# Fitting a nanobody to dihydrofolate reductase

How does a binder grip a surface where acidic and basic side chains crowd around small nonpolar patches? It must cover the patches while giving buried polar groups partners to replace water. That is the problem at this site on dihydrofolate reductase from Mycoplasmatota. All structures and outcomes here are computed from models of the interface, not measured.

Target: MINLIWAWDINRLIGSNQDLPWYYPEDLKYFKAVTLNKTVLMGRKTLDSILKRNKKPLPSRKNVVLSHQENVHDDVETIHDLKKYLLTHPNEDIFVIGGKSIFEQSIQYADKLYITEILKSYQGDIYLNDIDLSAFTLVSKTCQDDLCFCIYERKTTR

Starting nanobody: QVKLEESGGGLVQAGGSLRLSCAASERIDNPKLAAWFRQAPGAEREFVAVIHWIGGITYYADSVKGRFTISRDNAKVTVYLQMNNLKREDTAVYFCAVRAAVRIGGTLTMKLYWGQGTQVTVSS

Here is the predicted structure of the unmutated complex.
Amino acid sequence: MINLIWAWDINRLIGSNQDLPWYYPEDLKYFKAVTLNKTVLMGRKTLDSILKRNKKPLPSRKNVVLSHQENVHDDVETIHDLKKYLLTHPNEDIFVIGGKSIFEQSIQYADKLYITEILKSYQGDIYLNDIDLSAFTLVSKTCQDDLCFCIYERKTTR
Amino acid sequence: QVKLEESGGGLVQAGGSLRLSCAASERIDNPKLAAWFRQAPGAEREFVAVIHWIGGITYYADSVKGRFTISRDNAKVTVYLQMNNLKREDTAVYFCAVRAAVRIGGTLTMKLYWGQGTQVTVSS
């Protein structure tokens, strides 16, 4: 299963260069629950942000980073070809966790989208303005306080 | 129960061509990926080619790139491998695989179907 997971505000903001402009513990718990014991695939900037906050990769998950450099981190698998990884690991549950460029490159392969909608406006500089959801159907939406947890499935082409 | 069956294997001279076909015994409703793998005697099964079903995007092992072409027929759920400029090192049993989404109790689940294999032998 190829999945993308992100949170965005009402303006499609997903973050800043170094950090998230918000703090929602329930979204962090949801992210952990959905991705636990799975593969998480990310760009180098996203990995650097995780290492800055946590001092280590995401625990209890297979961490994979797309980079042109070799051996970016001892506990993270470095890959150089996103398409190759996504198409040649059919037995893995893969969660693409960011950033913007990796989401834009991978959405064409995605089976499911996990999108947390944050019902407020924040300031930042990284937006997913060009993401097109028309190929997907909303199959679950659960709202609590400022958050709506949405799950989309790719439309069947029967 | 869905079964995949490969055909089109056989003996061919080096530099020759073969076209493999892989057909499902029943319609697969939601195919996501189709692939070919091969296994030479005494070796582990290795990746050859894959096609993303909906988008038609392909990826090839370096050893076959430019010589082999994977394709599919949406209507029949049939997978093909055109093999050109065959070399002795292409000798193997070739297996097709199809990964499909199925819904079990409202949950979207992936199933992987395998064929039984077809022998390809490239003579000098």

Numbering is sequential along each chain, not by an antibody scheme. Every variant mutates the template, the best nanobody so far.

## 1. R103->Q

Should R103->Q, in CDR3, be kept or cut? Cut: predicted binding is far worse. Arginine forms a salt bridge with target E153, but the variant cannot be placed reliably on the target, so glutamine's contacts are unknown.

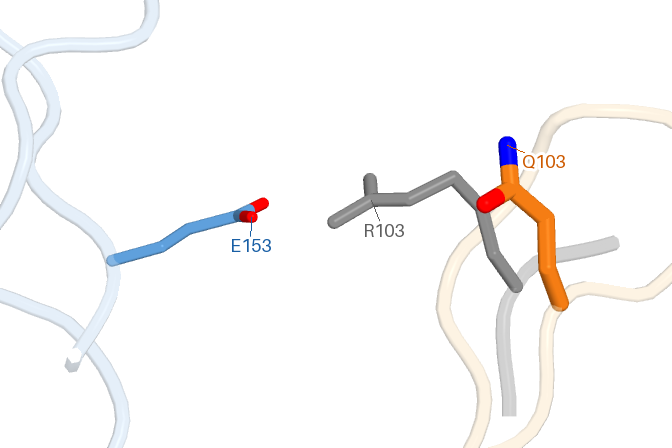
R103->Q near target E153, overlaid on the template's pose, with the old side chain gray, the new orange and the target blue. Each close-up shows one of several predicted models, with close polar atoms joined by dashes; some don't hold up in repeat predictions, and the text doesn't count them.

## 2. Y59->F

Would Y59->F, in CDR2, be an upgrade? No, it is a large predicted downgrade. Tyrosine rests against target K83, K84 and T88, while the variant finds no convincing docked position. The missing hydroxyl may matter, but these contacts do not show why.

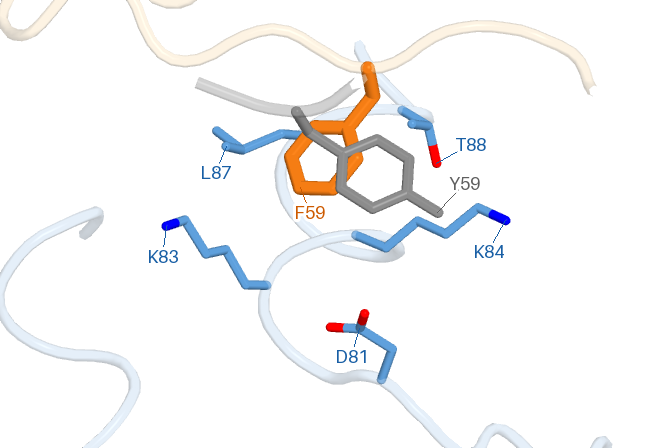
Y59->F beside target K83, K84 and T88.

## 3. K32->R

What does K32->R, in CDR1, do to the interaction? It tightens the modelled interaction greatly, and this variant becomes the template. Lysine only grazes target D111. Arginine forms a salt bridge with it and lies against target R154, while binder N30 gains contact with target T156. The broad guanidinium group probably pairs and packs well enough to offset the nearby positive charge.

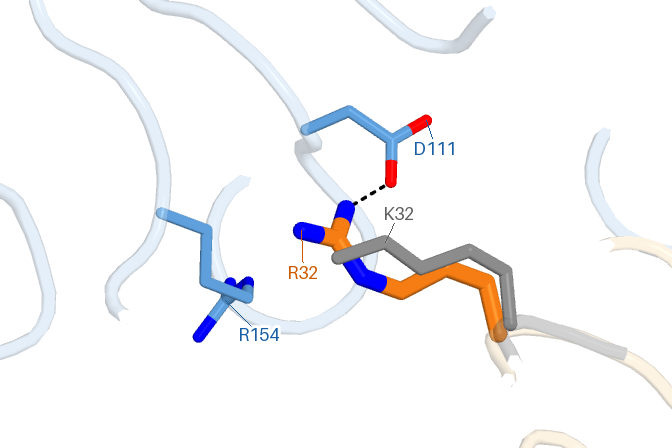
K32->R beside target D111 and R154.

## 4. D29->Y and P31->V

Do D29->Y and P31->V, in CDR1, push affinity up or down? Neither, the prediction suggests, so the template stays. Before and after, both positions skim target T157, and position 29 also brushes R158. Binder N30 gains a hydrogen bond to target T157's backbone, while binder I54 loses contact with target R154.

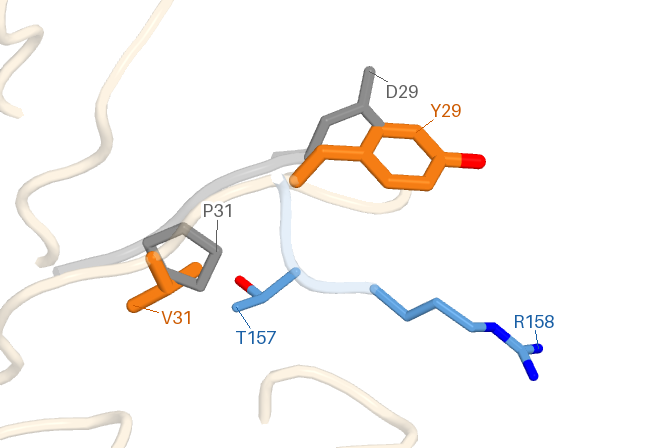
D29->Y and P31->V beside target T157 and R158.

## 5. T109->F and M110->L

What is the call on T109->F with M110->L, in CDR3? Cut, since predicted binding worsens. Position 109 loses its faint contact with target M1. Methionine 110 touches target M1 and D111, whereas leucine reaches only M1. The shorter reach may be responsible, though neither mutation is tested alone.

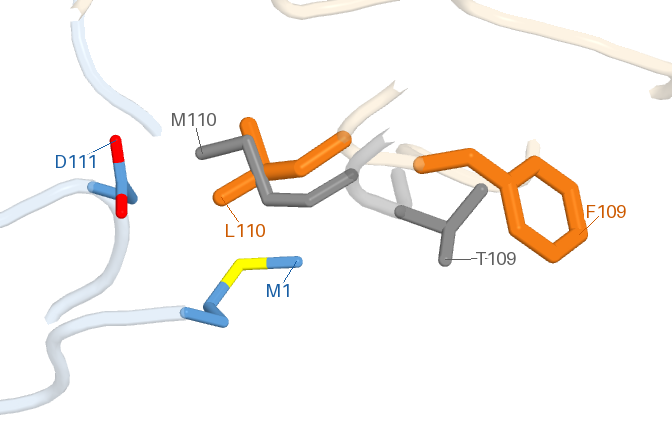
T109->F and M110->L beside target M1 and D111.

## 6. I54->Y

Suppose CDR2 carries I54->Y: is that an upgrade? No, the computed result is a wash, and isoleucine stays. Both residues lie against target R154 and T157, so the ring appears to add little.

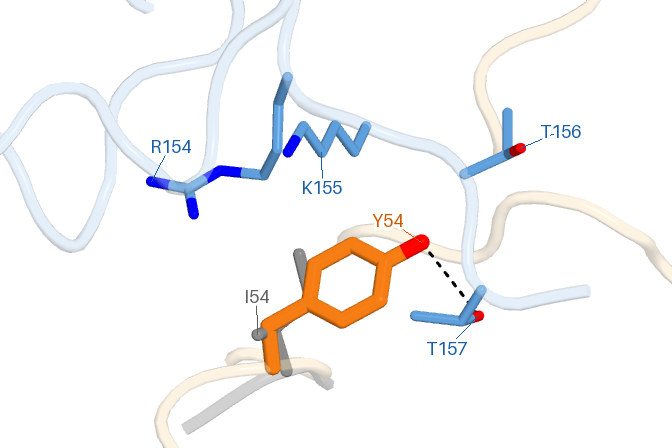
I54->Y beside target R154 and T157.

## 7. Y59->M

How does Y59->M, in CDR2, affect the interaction? It loosens the predicted interaction and is dropped. In this template tyrosine covers target K84 and T88, while methionine contacts K83 and K84. A flexible chain seems a poor substitute for the phenol that reaches T88.

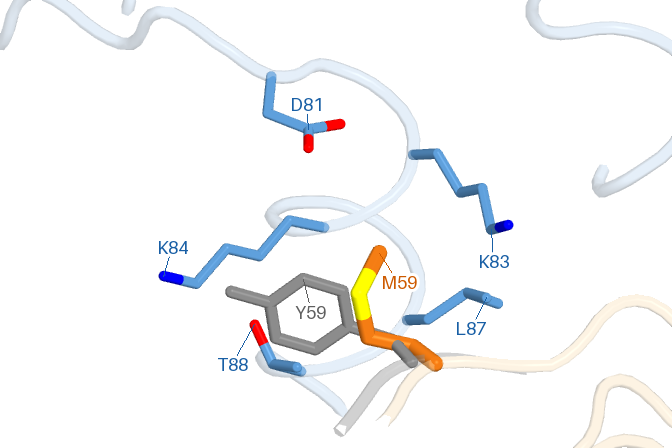
Y59->M beside target K83, K84 and T88.

## 8. G55->T

Which way does G55->T, in CDR2, move affinity? Up, by prediction, and it joins the template. Glycine has no lasting contact with the target, whereas threonine settles against target Q108. A small polar side chain plausibly fills unused space beside that glutamine.

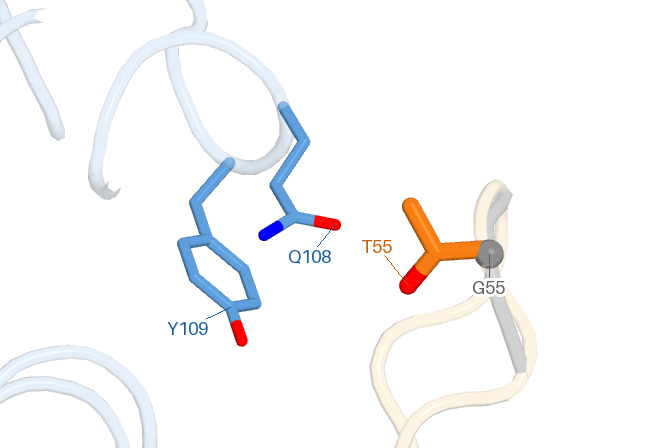
G55->T beside target Q108 and Y109.

## 9. I57->D and L112->I

Keep or cut I57->D in CDR2 with L112->I in CDR3? Keep: predicted binding improves, and both enter the template. Aspartate preserves isoleucine's contacts with target K83 and Y109 and adds a hydrogen bond to Y109. Binder position 112 loses its slight contact with target N91.

Elsewhere, binder R27 and N30 gain hydrogen bonds to the target backbone at R158 and T157, respectively, while binder R99 loses its bond to target P90. A carboxylate seems well suited to a lysine and tyrosine neighborhood, but neither mutation can take sole credit.

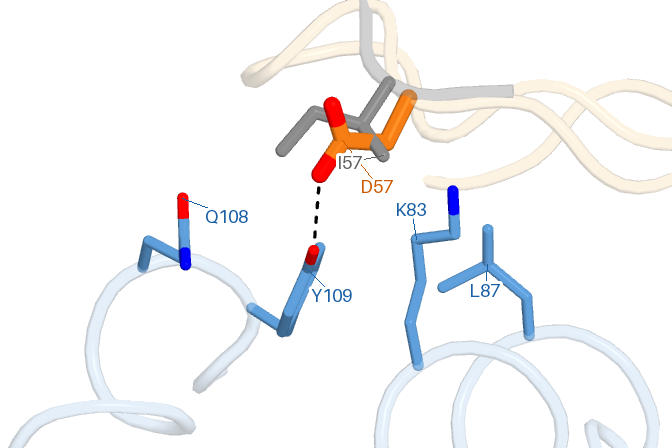
I57->D beside target K83 and Y109.

## 10. R103->Q

Would R103->Q upgrade the present template? No, predicted binding is about level, and arginine stays. The CDR3 salt bridge to target E153 becomes a hydrogen bond. The same mutation is very costly in the starting design, so contacts gained since then may make this charge pair less necessary.

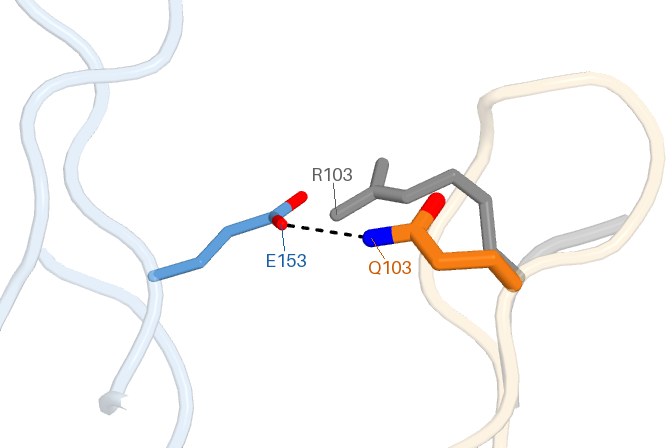
R103->Q beside target E153.

## 11. Y59->R and T109->S

What do Y59->R in CDR2 and T109->S in CDR3 do to the interaction? They loosen it sharply in the model, and both are dropped. Arginine forms a salt bridge with target D81 but sits near positive K83, giving up tyrosine's contact with T88 and hydrogen bond to K84. Binder T58 loses its backbone bond to target K83, and binder R99 switches its hydrogen bond from target N91 to P90.

Position 109 still only brushes target M1. Disruption around the lysines is therefore the likelier cause, though it is not isolated.

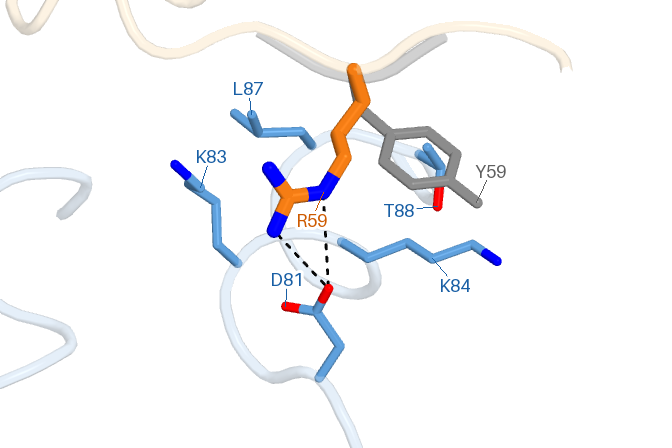
Y59->R beside target D81, K83, K84 and T88.

## 12. I54->L

Does I54->L, in CDR2, raise or lower affinity? Neither, it seems from the model, so the template stands. Leucine meets target R154 as isoleucine does, suggesting that exact shape matters little here.

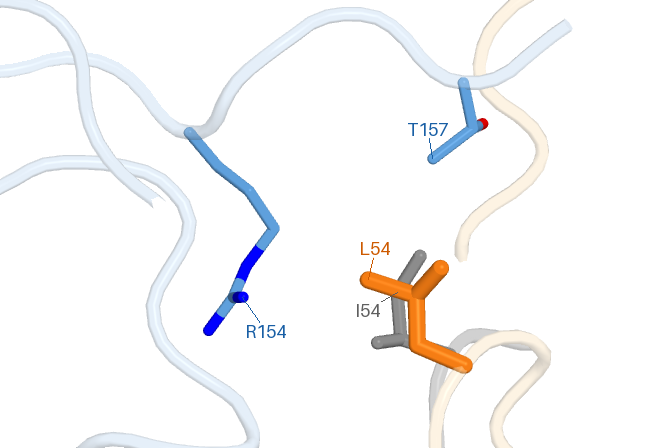
I54->L beside target R154 and T157.

## 13. R32->Y and T58->Q

Should R32->Y in CDR1 and T58->Q in CDR2 stay or go? They go, because predicted binding is far worse. Tyrosine touches target D111 and R154 but cannot form the salt bridge. Position 58 loses its backbone hydrogen bond to target K83.

Binder R27 also lets go of target R158, and binder N30 trades its backbone pairing with target T157 for a hydrogen bond to T156. Either mutation could drive the loss.

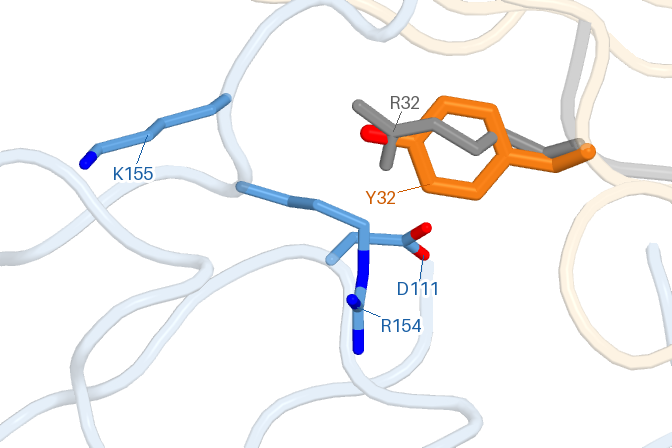
R32->Y beside target D111 and R154.

## 14. D57->V and M110->Q

Is swapping in D57->V in CDR2 and M110->Q in CDR3 an upgrade? No, it is a predicted downgrade, and neither is kept. Valine still contacts target K83 and Y109 but loses the hydrogen bond. Glutamine bonds to the target backbone at M1 and P90 while leaving D111.

Binder R99 exchanges its bond to target N91 for a salt bridge with D111, and binder R27 and T55 lose packing against target R158 and Y109, respectively. The new polar contacts apparently fail to repay the combined losses.

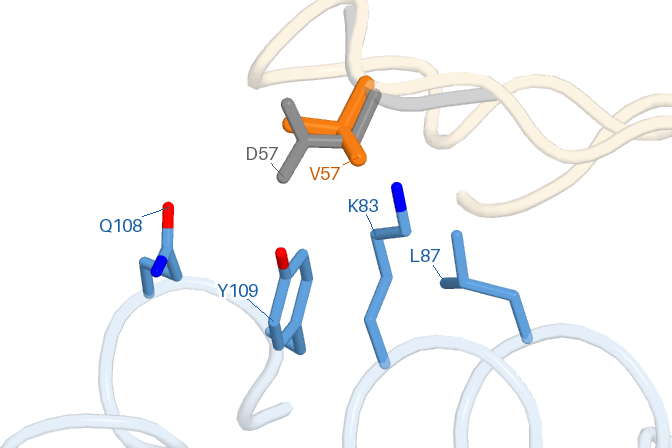
D57->V beside target K83 and Y109.

## 15. L108->Y

What does L108->Y, in CDR3, do to the interaction? Nothing notable: the modelled interaction holds, and leucine stays. Tyrosine keeps the contacts with target K112 and E153 and also reaches M1, without evident benefit.

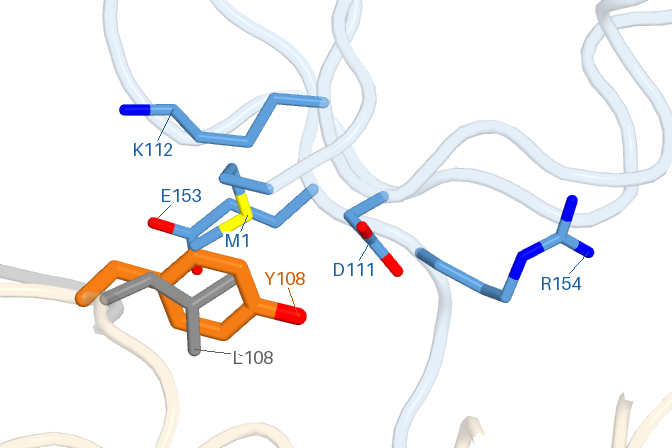
L108->Y beside target M1, K112 and E153.

## 16. V50->Y

Does V50->Y, in CDR2, send affinity up or down? Down, by prediction, so valine stays. Valine rests on target L87, while tyrosine meets T88 instead. The larger ring probably sacrifices a snug nonpolar fit.

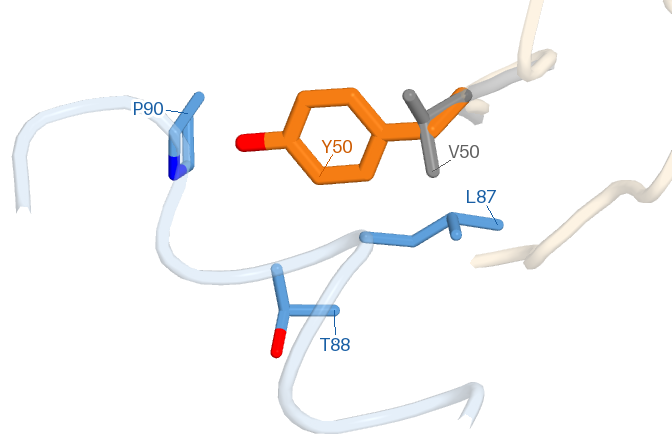
V50->Y beside target L87 and T88.

## 17. T55->L

What is the verdict on T55->L, in CDR2? Cut, as expected binding worsens. Both residues contact target Q108 and Y109, and binder R99 gains a hydrogen bond to target P90's backbone. The contacts leave the decline unexplained, though leucine may be too bulky or nonpolar here.

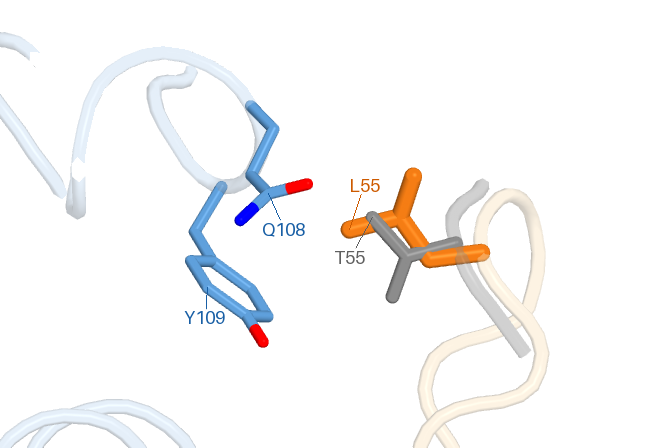
T55->L beside target Q108 and Y109.

## Which design comes out best?

The best design carries K32->R, G55->T, I57->D and L112->I. Its interface is confidently modelled, and its predicted binding is far better than the starting nanobody's.

Final nanobody: QVKLEESGGGLVQAGGSLRLSCAASERIDNPRLAAWFRQAPGAEREFVAVIHWITGDTYYADSVKGRFTISRDNAKVTVYLQMNNLKREDTAVYFCAVRAAVRIGGTLTMKIYWGQGTQVTVSS

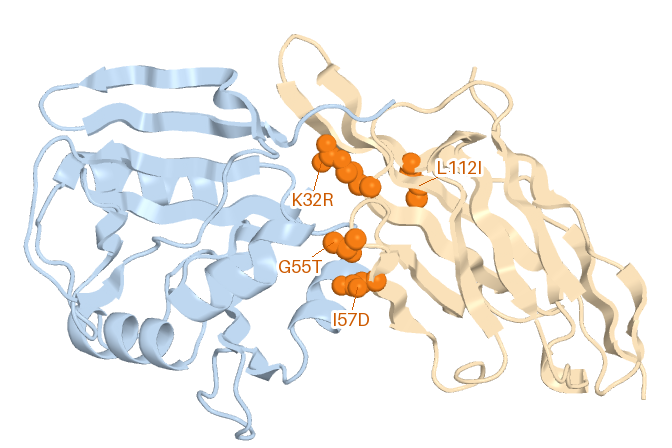
The final complex, with the target pale blue, the binder pale orange and the mutated side chains as orange spheres.

## What does this target want from a binder?

The predictions favor arginine at binder position 32, paired with target D111, alongside R27 and N30 holding the target's terminal backbone. In CDR2, they favor compact, nonpolar V50 against target L87, small, polar T55 beside target Q108, and Y59 across target K84 and T88. Hydrogen bonds from binder D57 to target Y109 and from the binder T58 backbone to target K83 also look useful, as does binder M110's reach, though that evidence comes from paired mutations.

Binder positions 54 and 108 tolerate the other large side chains tried, without gain. Arginine at 103 is the safer partner for target E153, since glutamine suffices only in the improved template. The predictions argue against replacing binder Y59, putting bulky residues at 50 or 55, or trading established polar contacts simply to make new ones.